The target is a ribbon-helix-helix protein CopG domain-containing protein from unclassified Candidatus Bathyarchaeota, and the sequence used here may be just one domain of it. The binding site lies mostly on beta strands and their adjoining loops, where hydrophobic side chains sit among polar and charged ones.

Target sequence: MSKERSRNQKLIRAPADLVSKLNEAANREGKTFYNYVSEIFEQAVRAYEMNHSLKEIIDNYEILEVHKEAGAIFTPRDILDHLIKKTYQEDGKSLQQLWYQTGKWYGIYLKEKFEDSLQAFHHLLKEGRWDLNQVFMKRNQKTIEFRCVSAFISQERTMLIKKFIEGAMHSLGYKTQETECFKGIIRLKFSP

The starting design is a three-helix minibinder of 63 residues: MDERRREQLKRFARSIAESAVKENEEDAEELLKIMRYWAEDDDDEDQRVFGRLFLEALRELRS

This is the structural model for those sequences.
Amino acid sequence: MSKERSRNQKLIRAPADLVSKLNEAANREGKTFYNYVSEIFEQAVRAYEMNHSLKEIIDNYEILEVHKEAGAIFTPRDILDHLIKKTYQEDGKSLQQLWYQTGKWYGIYLKEKFEDSLQAFHHLLKEGRWDLNQVFMKRNQKTIEFRCVSAFISQERTMLIKKFIEGAMHSLGYKTQETECFKGIIRLKFSP
Amino acid sequence: MDERRREQLKRFARSIAESAVKENEEDAEELLKIMRYWAEDDDDEDQRVFGRLFLEALRELRS
Repeated sequence: MSKERSRNQKLIRAPADLVSKLNEAANREGKTFYNYVSEIFEQAVRAYEMNHSLKEIIDNYEILEVHKEAGAIFTPRDILDHLIKKTYQEDGKSLQQLWYQTGKWYGIYLKEKFEDSLQAFHHLLKEGRWDLNQVFMKRNQKTIEFRCVSAFISQERTMLIKKFIEGAMHSLGYKTQETECFKGIIRLKFSP
Repeated sequence: MDERRREQLKRFARSIAESAVKENEEDAEELLKIMRYWAEDDDDEDQRVFGRLFLEALRELRS
């Protein structure tokens, strides 16, 4: 039995410190090291078949954790847009302020959780279910510029997302320098 | 639309096109689909003008 398995197996070299940590993790889960590593290989292959790396999946899970800490929930686009439209007509300024304050909370949390909070925020905007098709971020010396494009968002959501971005960036220690937006387009420039 | 607003949109459209081309072709193709729709079928004036200005800028960058 072990002879047959050795003929169908390959030896790989791995860093000793990582192997030691994985063995500790296997023990905590009550698994043999072989089974634990086999599961890791299976998940890496699974991720590849989905056209993603394990790193991408883990990074996206970290974004999900940020949303969970914020108390965020996912709502169908049409339902959200219906509620926003009614609420914005009644008191759009108050709604903008709520989105700004929520942005500030996200910025504070990102600053405490991530070493590169600006890059984490860029990833949040790209992958965090904001309905933004494209999010470009450019660093020019001390200034930061965001350019967002969406085919999905209303004029109202465009303004609300702009306020959210401002709130987060203000918490990260930046000041708004330029703002330009219309339905589906946001351009924001910040300086320290 | 007045000339001042048109120039503002022209600057924005070019900056977006430059960003897309620098990052990758897939981003440029996605934006192209959106901007074609805005330019030809959208009833929002800003989106129509922006879409047309983006298409002009992208052609210049790819030529």

All structures and effects described here are computed predictions of the interface, not measurements. Each variant is made from the best design so far, called the baseline, and is compared with it. Replacements are always in the binder.

## Variant 1: D46H

D46, in helix 3, rests against target F182. Replacing it with histidine is predicted to be neutral, and the baseline stays. H46 meets the same ring, which suggests that this contact does not depend on a negative charge.

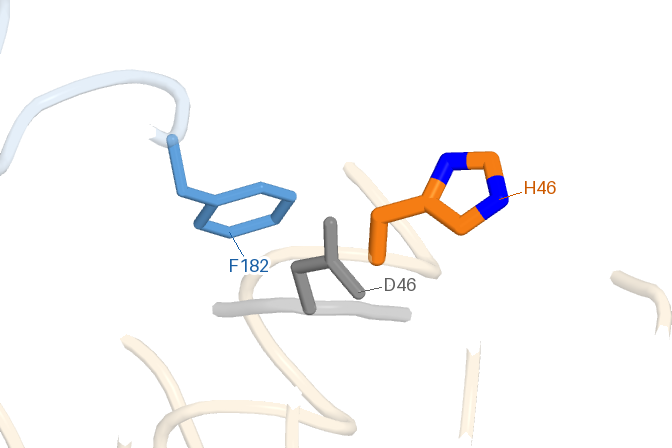
D46H beside target F182, with the old side chain in gray, the new one in orange and the target in blue. Only one of the repeated predictions is pictured each time, with dashes for its possible hydrogen bonds; the text goes by what most predictions agree on, which may be fewer bonds.

## Variant 2: I34R

I34, in helix 2, lies against target N133 and A151. With arginine here, the design is far less likely to bind, by the model, and no reliable complex emerges. A long, charged side chain probably fits poorly where a compact hydrophobic one sits.

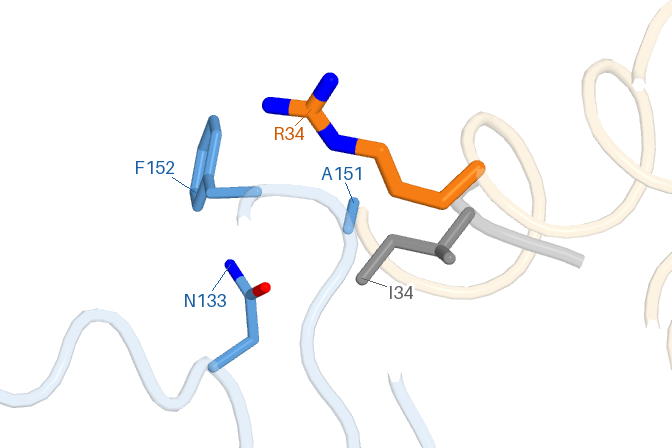
I34R with target N133, A151 and F152.

## Variant 3: D27G/F50M

D27 in helix 2 touches target Q134, while F50 in helix 3 covers target F182 and I185. The pair is predicted to be strongly deleterious, leaving the binder's placement uncertain. Glycine may loosen the helix, and methionine lacks the flat aromatic surface, but their effects cannot be separated.

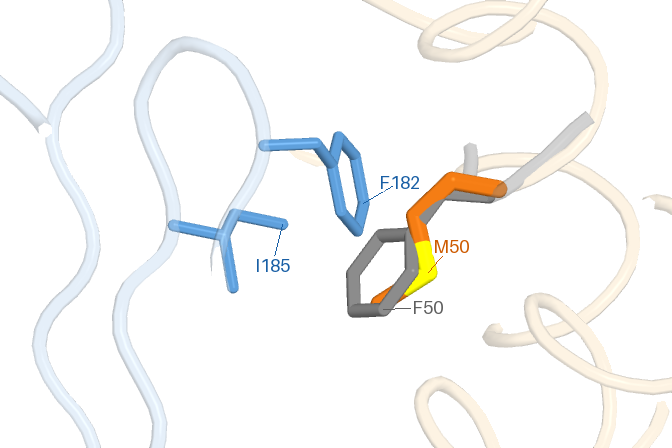
F50M with target F182 and I185.

## Variant 4: W38V

W38, in helix 2, sets its indole ring against target G184 and I185. The valine variant is predicted to bind much more weakly, and its contacts cannot be assigned with confidence. Valine is probably too short to cover the same surface.

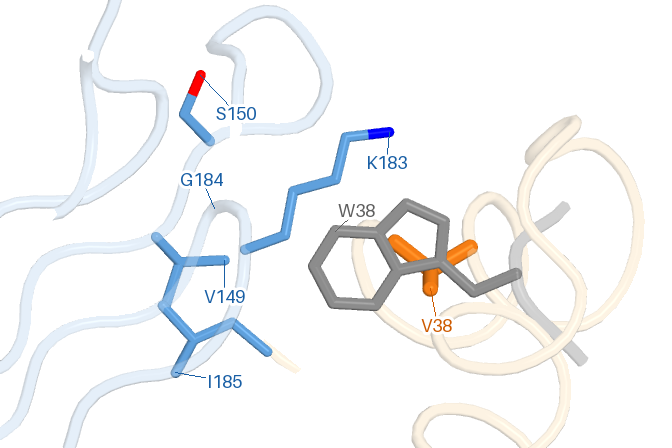
W38V with target V149, S150, K183, G184 and I185.

## Variant 5: F50W

This replacement enlarges the binder ring that meets target F182 and I185. By the model, binding becomes far less likely, with no dependable arrangement of the two chains. Aromatic character alone seems insufficient, perhaps because the space suits a phenyl ring but not an indole.

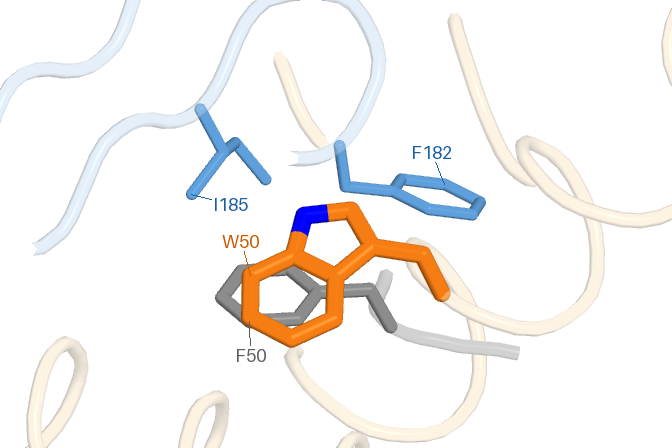
F50W beside target F182 and I185.

## Variant 6: Q8E/D27E

Q8 in helix 1 only grazes target E180, and D27 leans on target Q134. Placing glutamate at both is predicted to be neutral, so the starting design remains the baseline. E8 has no lasting target contact, while E27 forms a backbone hydrogen bond with Q134. Gains and losses elsewhere in the interface may roughly cancel.

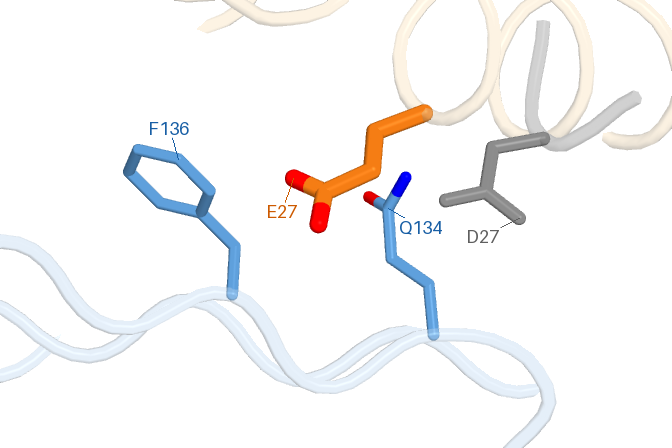
D27E with target Q134 and F136.

## Variant 7: S15Q/S19D

Both serines lie in helix 1 and hydrogen-bond to target R147, S15 through a backbone interaction. S19 also touches target F136. The variant is predicted to bind more tightly and becomes the baseline.

Q15 lies along R147, while D19 keeps the F136 contact and forms salt bridges with target K138 and R147. A carboxylate between these positive side chains is a plausible source of the gain, although neither replacement is tested alone.

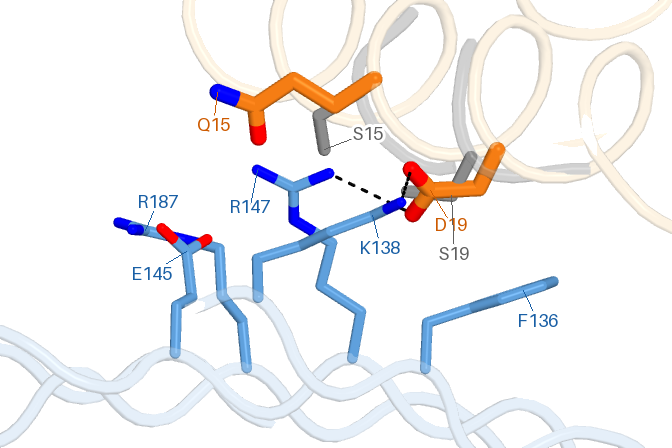
S15Q/S19D with target F136, K138, E145, R147 and R187.

## Variant 8: R4E

R4, near the start of helix 1, makes no persistent contact with the target. Reversing its charge leaves predicted binding about the same, and R4 is kept. E4 makes none either, so the position is probably too far from the interface to matter much.

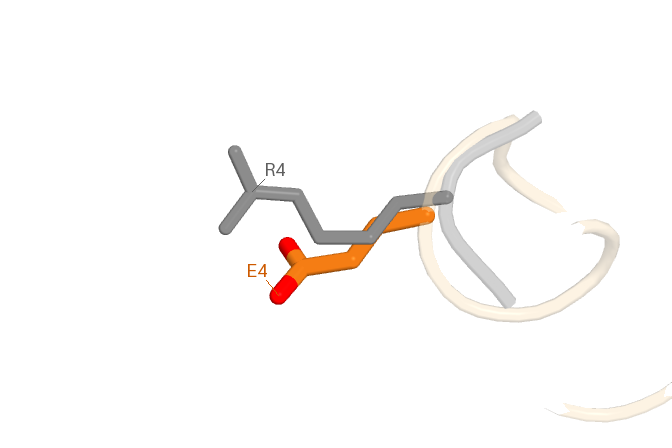
R4E, with the old binder laid onto the new pose and no target residue near enough to draw.

## Variant 9: D19Y/E30T/M35Y

D19 bridges target K138 and R147. In helix 2, E30 hydrogen-bonds to target N133 and Q134, and M35 brushes target V149. Together the replacements are predicted to be strongly deleterious, and no trustworthy complex results. Losing the D19 charge, shortening the side chain at 30 or adding bulky rings could each contribute.

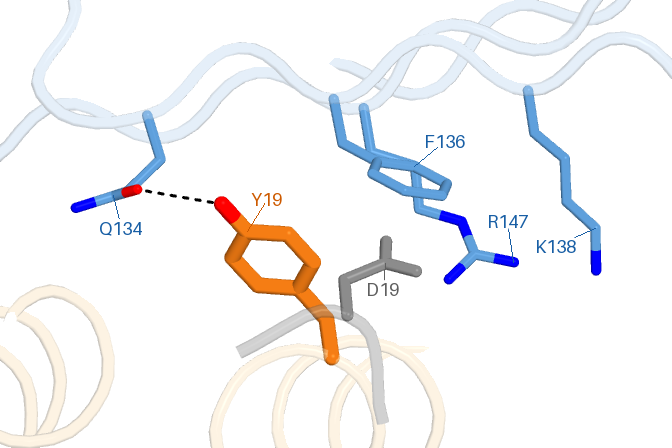
D19Y with target Q134, F136, K138 and R147.

## Variant 10: D27A

In the current baseline, D27 touches target Q134 and hydrogen-bonds to it. The alanine variant is more likely to bind, by the model, and is carried forward.

A27 hardly reaches Q134, so the contacts do not explain the gain. One possibility is that a small, helix-favoring residue supports helix 2 without bringing a polar group or extra bulk to the interface.

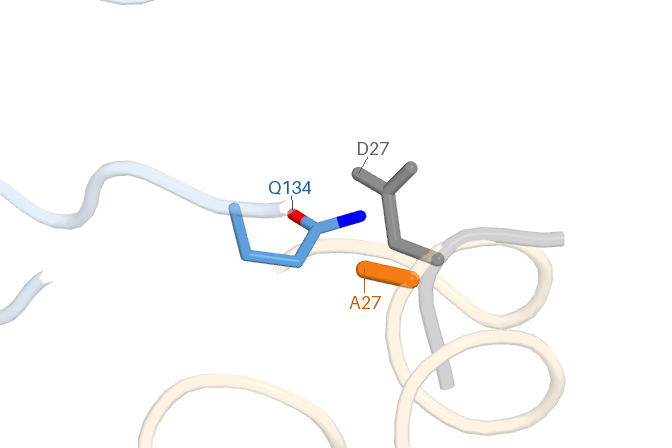
D27A beside target Q134.

## Variant 11: E23D/L31Y/D44S

E23 in helix 1 touches target F136 and pairs with target K138. L31 in helix 2 nestles against target Q134, F136 and V149, and the loop residue D44 skims target K183. The variant is predicted to bind much more weakly, with no well-defined placement on the target. Tyrosine may crowd the space that leucine fills, though the shorter side chains at 23 and 44 may also matter.

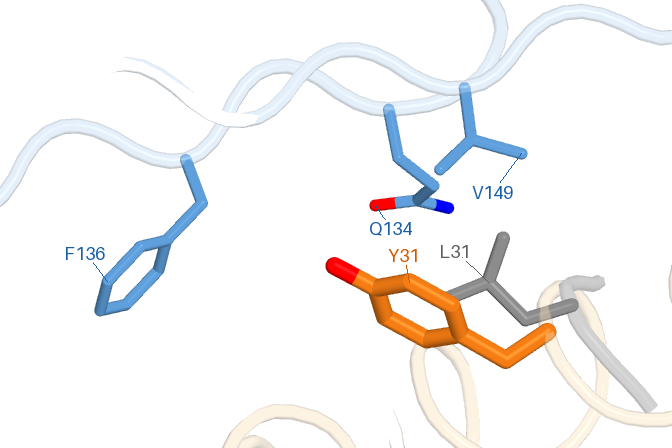
L31Y with target Q134, F136 and V149.

## Variant 12: F12M/I16V/E23W

These residues all belong to helix 1. F12 contacts target R147, I185 and R187, I16 meets target R147 and V149, and E23 reaches target F136 and K138. By the model, the combination is far less likely to bind.

M12 lies against target E180, F182 and I185, and V16 makes only faint contacts. W23 keeps F136, but neither it nor binder D19 forms a salt bridge with K138. Looser packing and lost charge pairing probably share the cost.

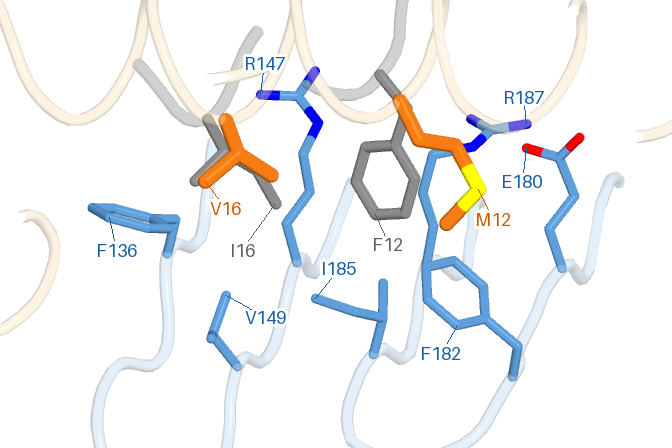
F12M/I16V with target F136, R147, V149, E180, F182, I185 and R187.

## Variant 13: R5T/F12L/D46H

R5 in helix 1 only brushes target E180 and F182, F12 rests on target R147, I185 and R187, and D46 touches F182. The set is predicted to be beneficial and gives the new baseline.

T5, L12 and H46 all contact F182, and L12 also meets E180 and R187. Binder Q8 now touches F182 and hydrogen-bonds to E180, and binder R11 forms a salt bridge with E180, although F50 loses its contact with F182. Helix 1 appears to fit this end of the site better. Since D46H alone is neutral in the starting design, R5T and F12L are the likelier contributors.

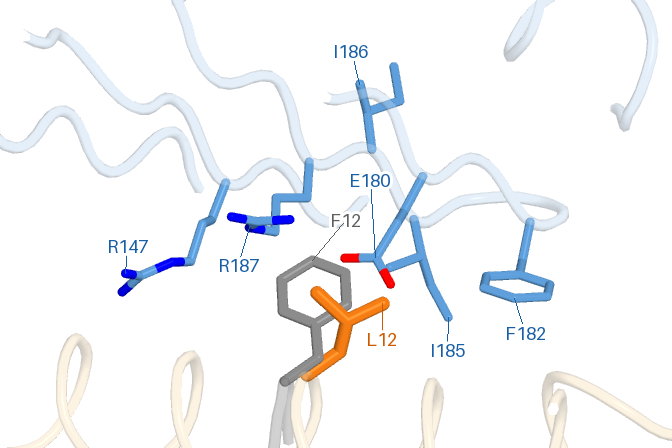
F12L with target R147, E180, F182, I185 and R187.

## Variant 14: L12M/A27L

L12 sits against target E180, F182 and R187, while A27 lightly touches target Q134. This variant is predicted to bind more weakly and is set aside. M12 keeps those neighbors and adds target I185, and L27 presses on Q134, so the contacts offer no clear cause. Methionine's flexibility or the added bulk at 27 may outweigh the extra packing.

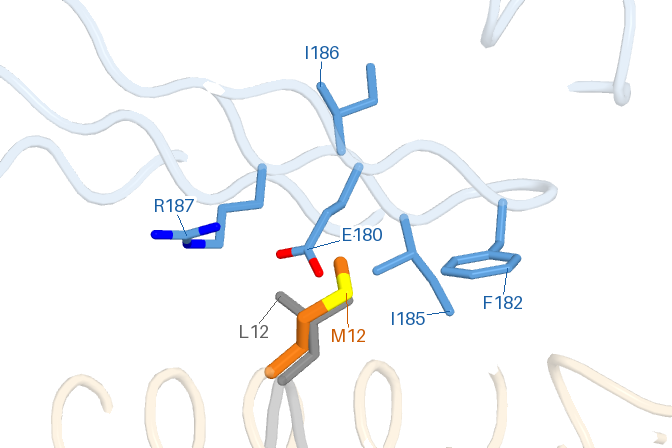
L12M with target E180, F182, I185 and R187.

## Variant 15: Q15E

Q15 lies along target R147, and glutamate offers a similar shape with a negative charge. The replacement is predicted to be neutral, so Q15 stays. E15 forms salt bridges with target R147 and R187, while binder D19 loses some packing against target K138. The cost of stripping water from the charges may offset the new pairing.

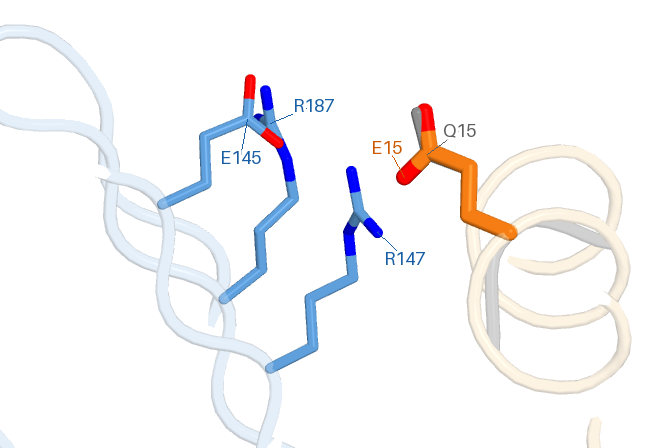
Q15E with target E145, R147 and R187.

## Variant 16: T5I/L12D/A27Q

T5 touches target F182, L12 contacts target E180, F182 and R187, and A27 grazes target Q134. Predicted binding is much weaker with these replacements.

I5 keeps F182, and Q27 hydrogen-bonds to Q134. D12 forms salt bridges with target R147 and R187 but sits near the like charge of E180, which loses its interactions with binder Q8 and R11. Repulsion and lost hydrophobic packing at 12 are plausible causes, though L12D is not isolated.

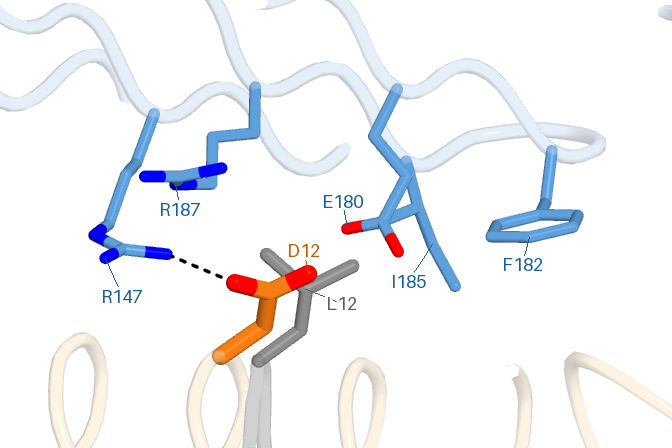
L12D with target R147, E180, F182, I185 and R187.

## Variant 17: I34Y/Q47T/F50H

I34 meets target N133 and A151. In helix 3, Q47 lies against target K183 and hydrogen-bonds to its backbone, and F50 touches target I185. The combination is predicted to be strongly deleterious.

Y34 keeps its neighbors and adds target F152, T47 retains the hydrogen bond but loses the packing, and H50 still meets I185. These modest contact changes do not account for so large a drop. Extra bulk at 34 or greater polarity at 50 may be involved.

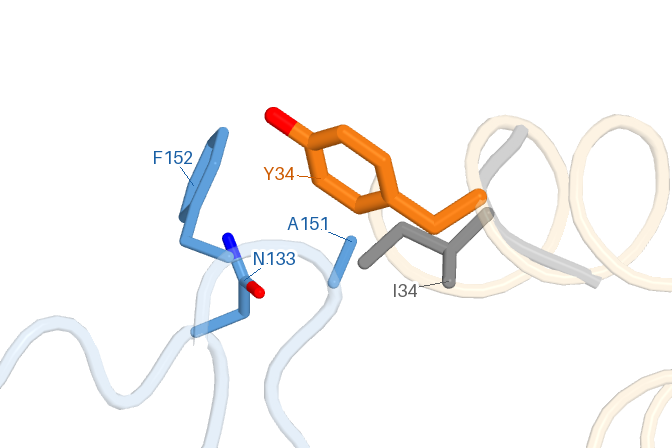
I34Y with target N133, A151 and F152.

## Variant 18: I16V/D19Y/A27H

I16 rests on target R147 and V149, D19 pairs with target K138 and R147, and A27 just reaches target Q134. The variant is far less likely to bind, by the model, and cannot be placed reliably. Tyrosine cannot make aspartate's salt bridges, which is one likely cost, but the smaller residue at 16 and the larger one at 27 may add to it.

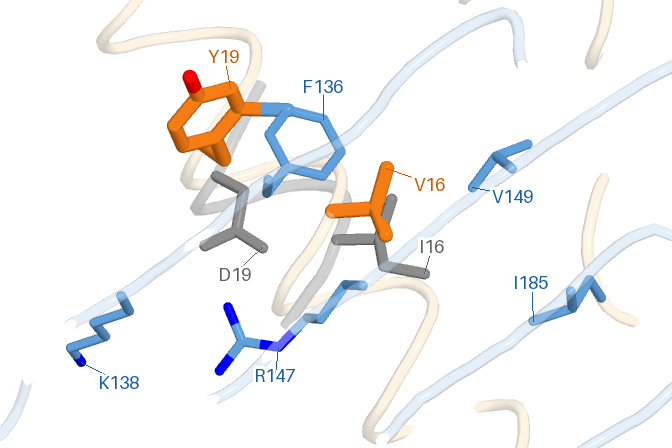
I16V/D19Y with target F136, K138, R147, V149 and I185.

## What the predictions favor

The best design is variant 13, which carries R5T/F12L/S15Q/S19D/D27A/D46H relative to the start. It is predicted to bind much more tightly than the starting design, and its interface is modelled with confidence.

Final sequence: MDERTREQLKRLARQIAEDAVKENEEAAEELLKIMRYWAEDDDDEHQRVFGRLFLEALRELRS

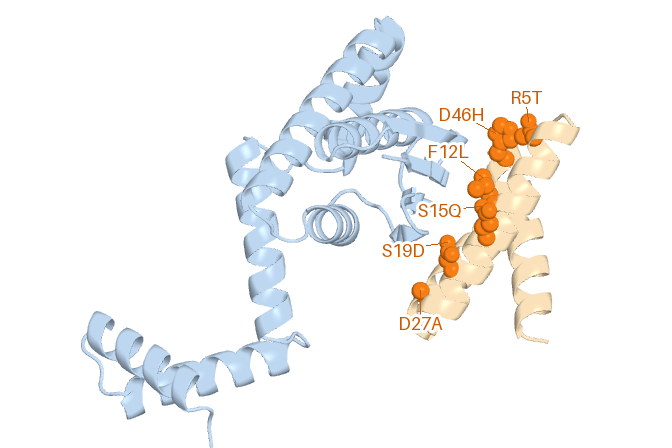
The final complex, with the target in pale blue, the binder in pale orange and side chains that differ from the start as orange spheres.

Along helix 1, the predictions favor aspartate at 19 to pair with target K138 and R147, with glutamine or glutamate at 15 and isoleucine at 16 against target R147 and V149. Leucine at 12 joins binder T5, Q8, L9 and H46 around target F182, while Q8 and R11 supply polar partners for target E180.

In helices 2 and 3, they favor keeping the original hydrophobic shapes: L31 against target F136 and V149, I34 against A151, W38 against V149 and I185, and F50 against I185. Binder E30 adds hydrogen bonds to target N133 and Q134, and binder Q47 bonds to the backbone of target K183. At binder position 27, a small alanine fares best.

The clearest things to avoid, each tested alone, are arginine at 34, valine at 38 and tryptophan at 50. Combined replacements also argue, less directly, against a negative charge at 12, a shorter side chain at 16, tyrosine at 19 or 31, and bulk at 27. Extra contacts alone do not ensure tighter predicted binding: the predictions favor closely fitted hydrophobic side chains, with charged groups placed where they meet an opposite charge without displacing that packing.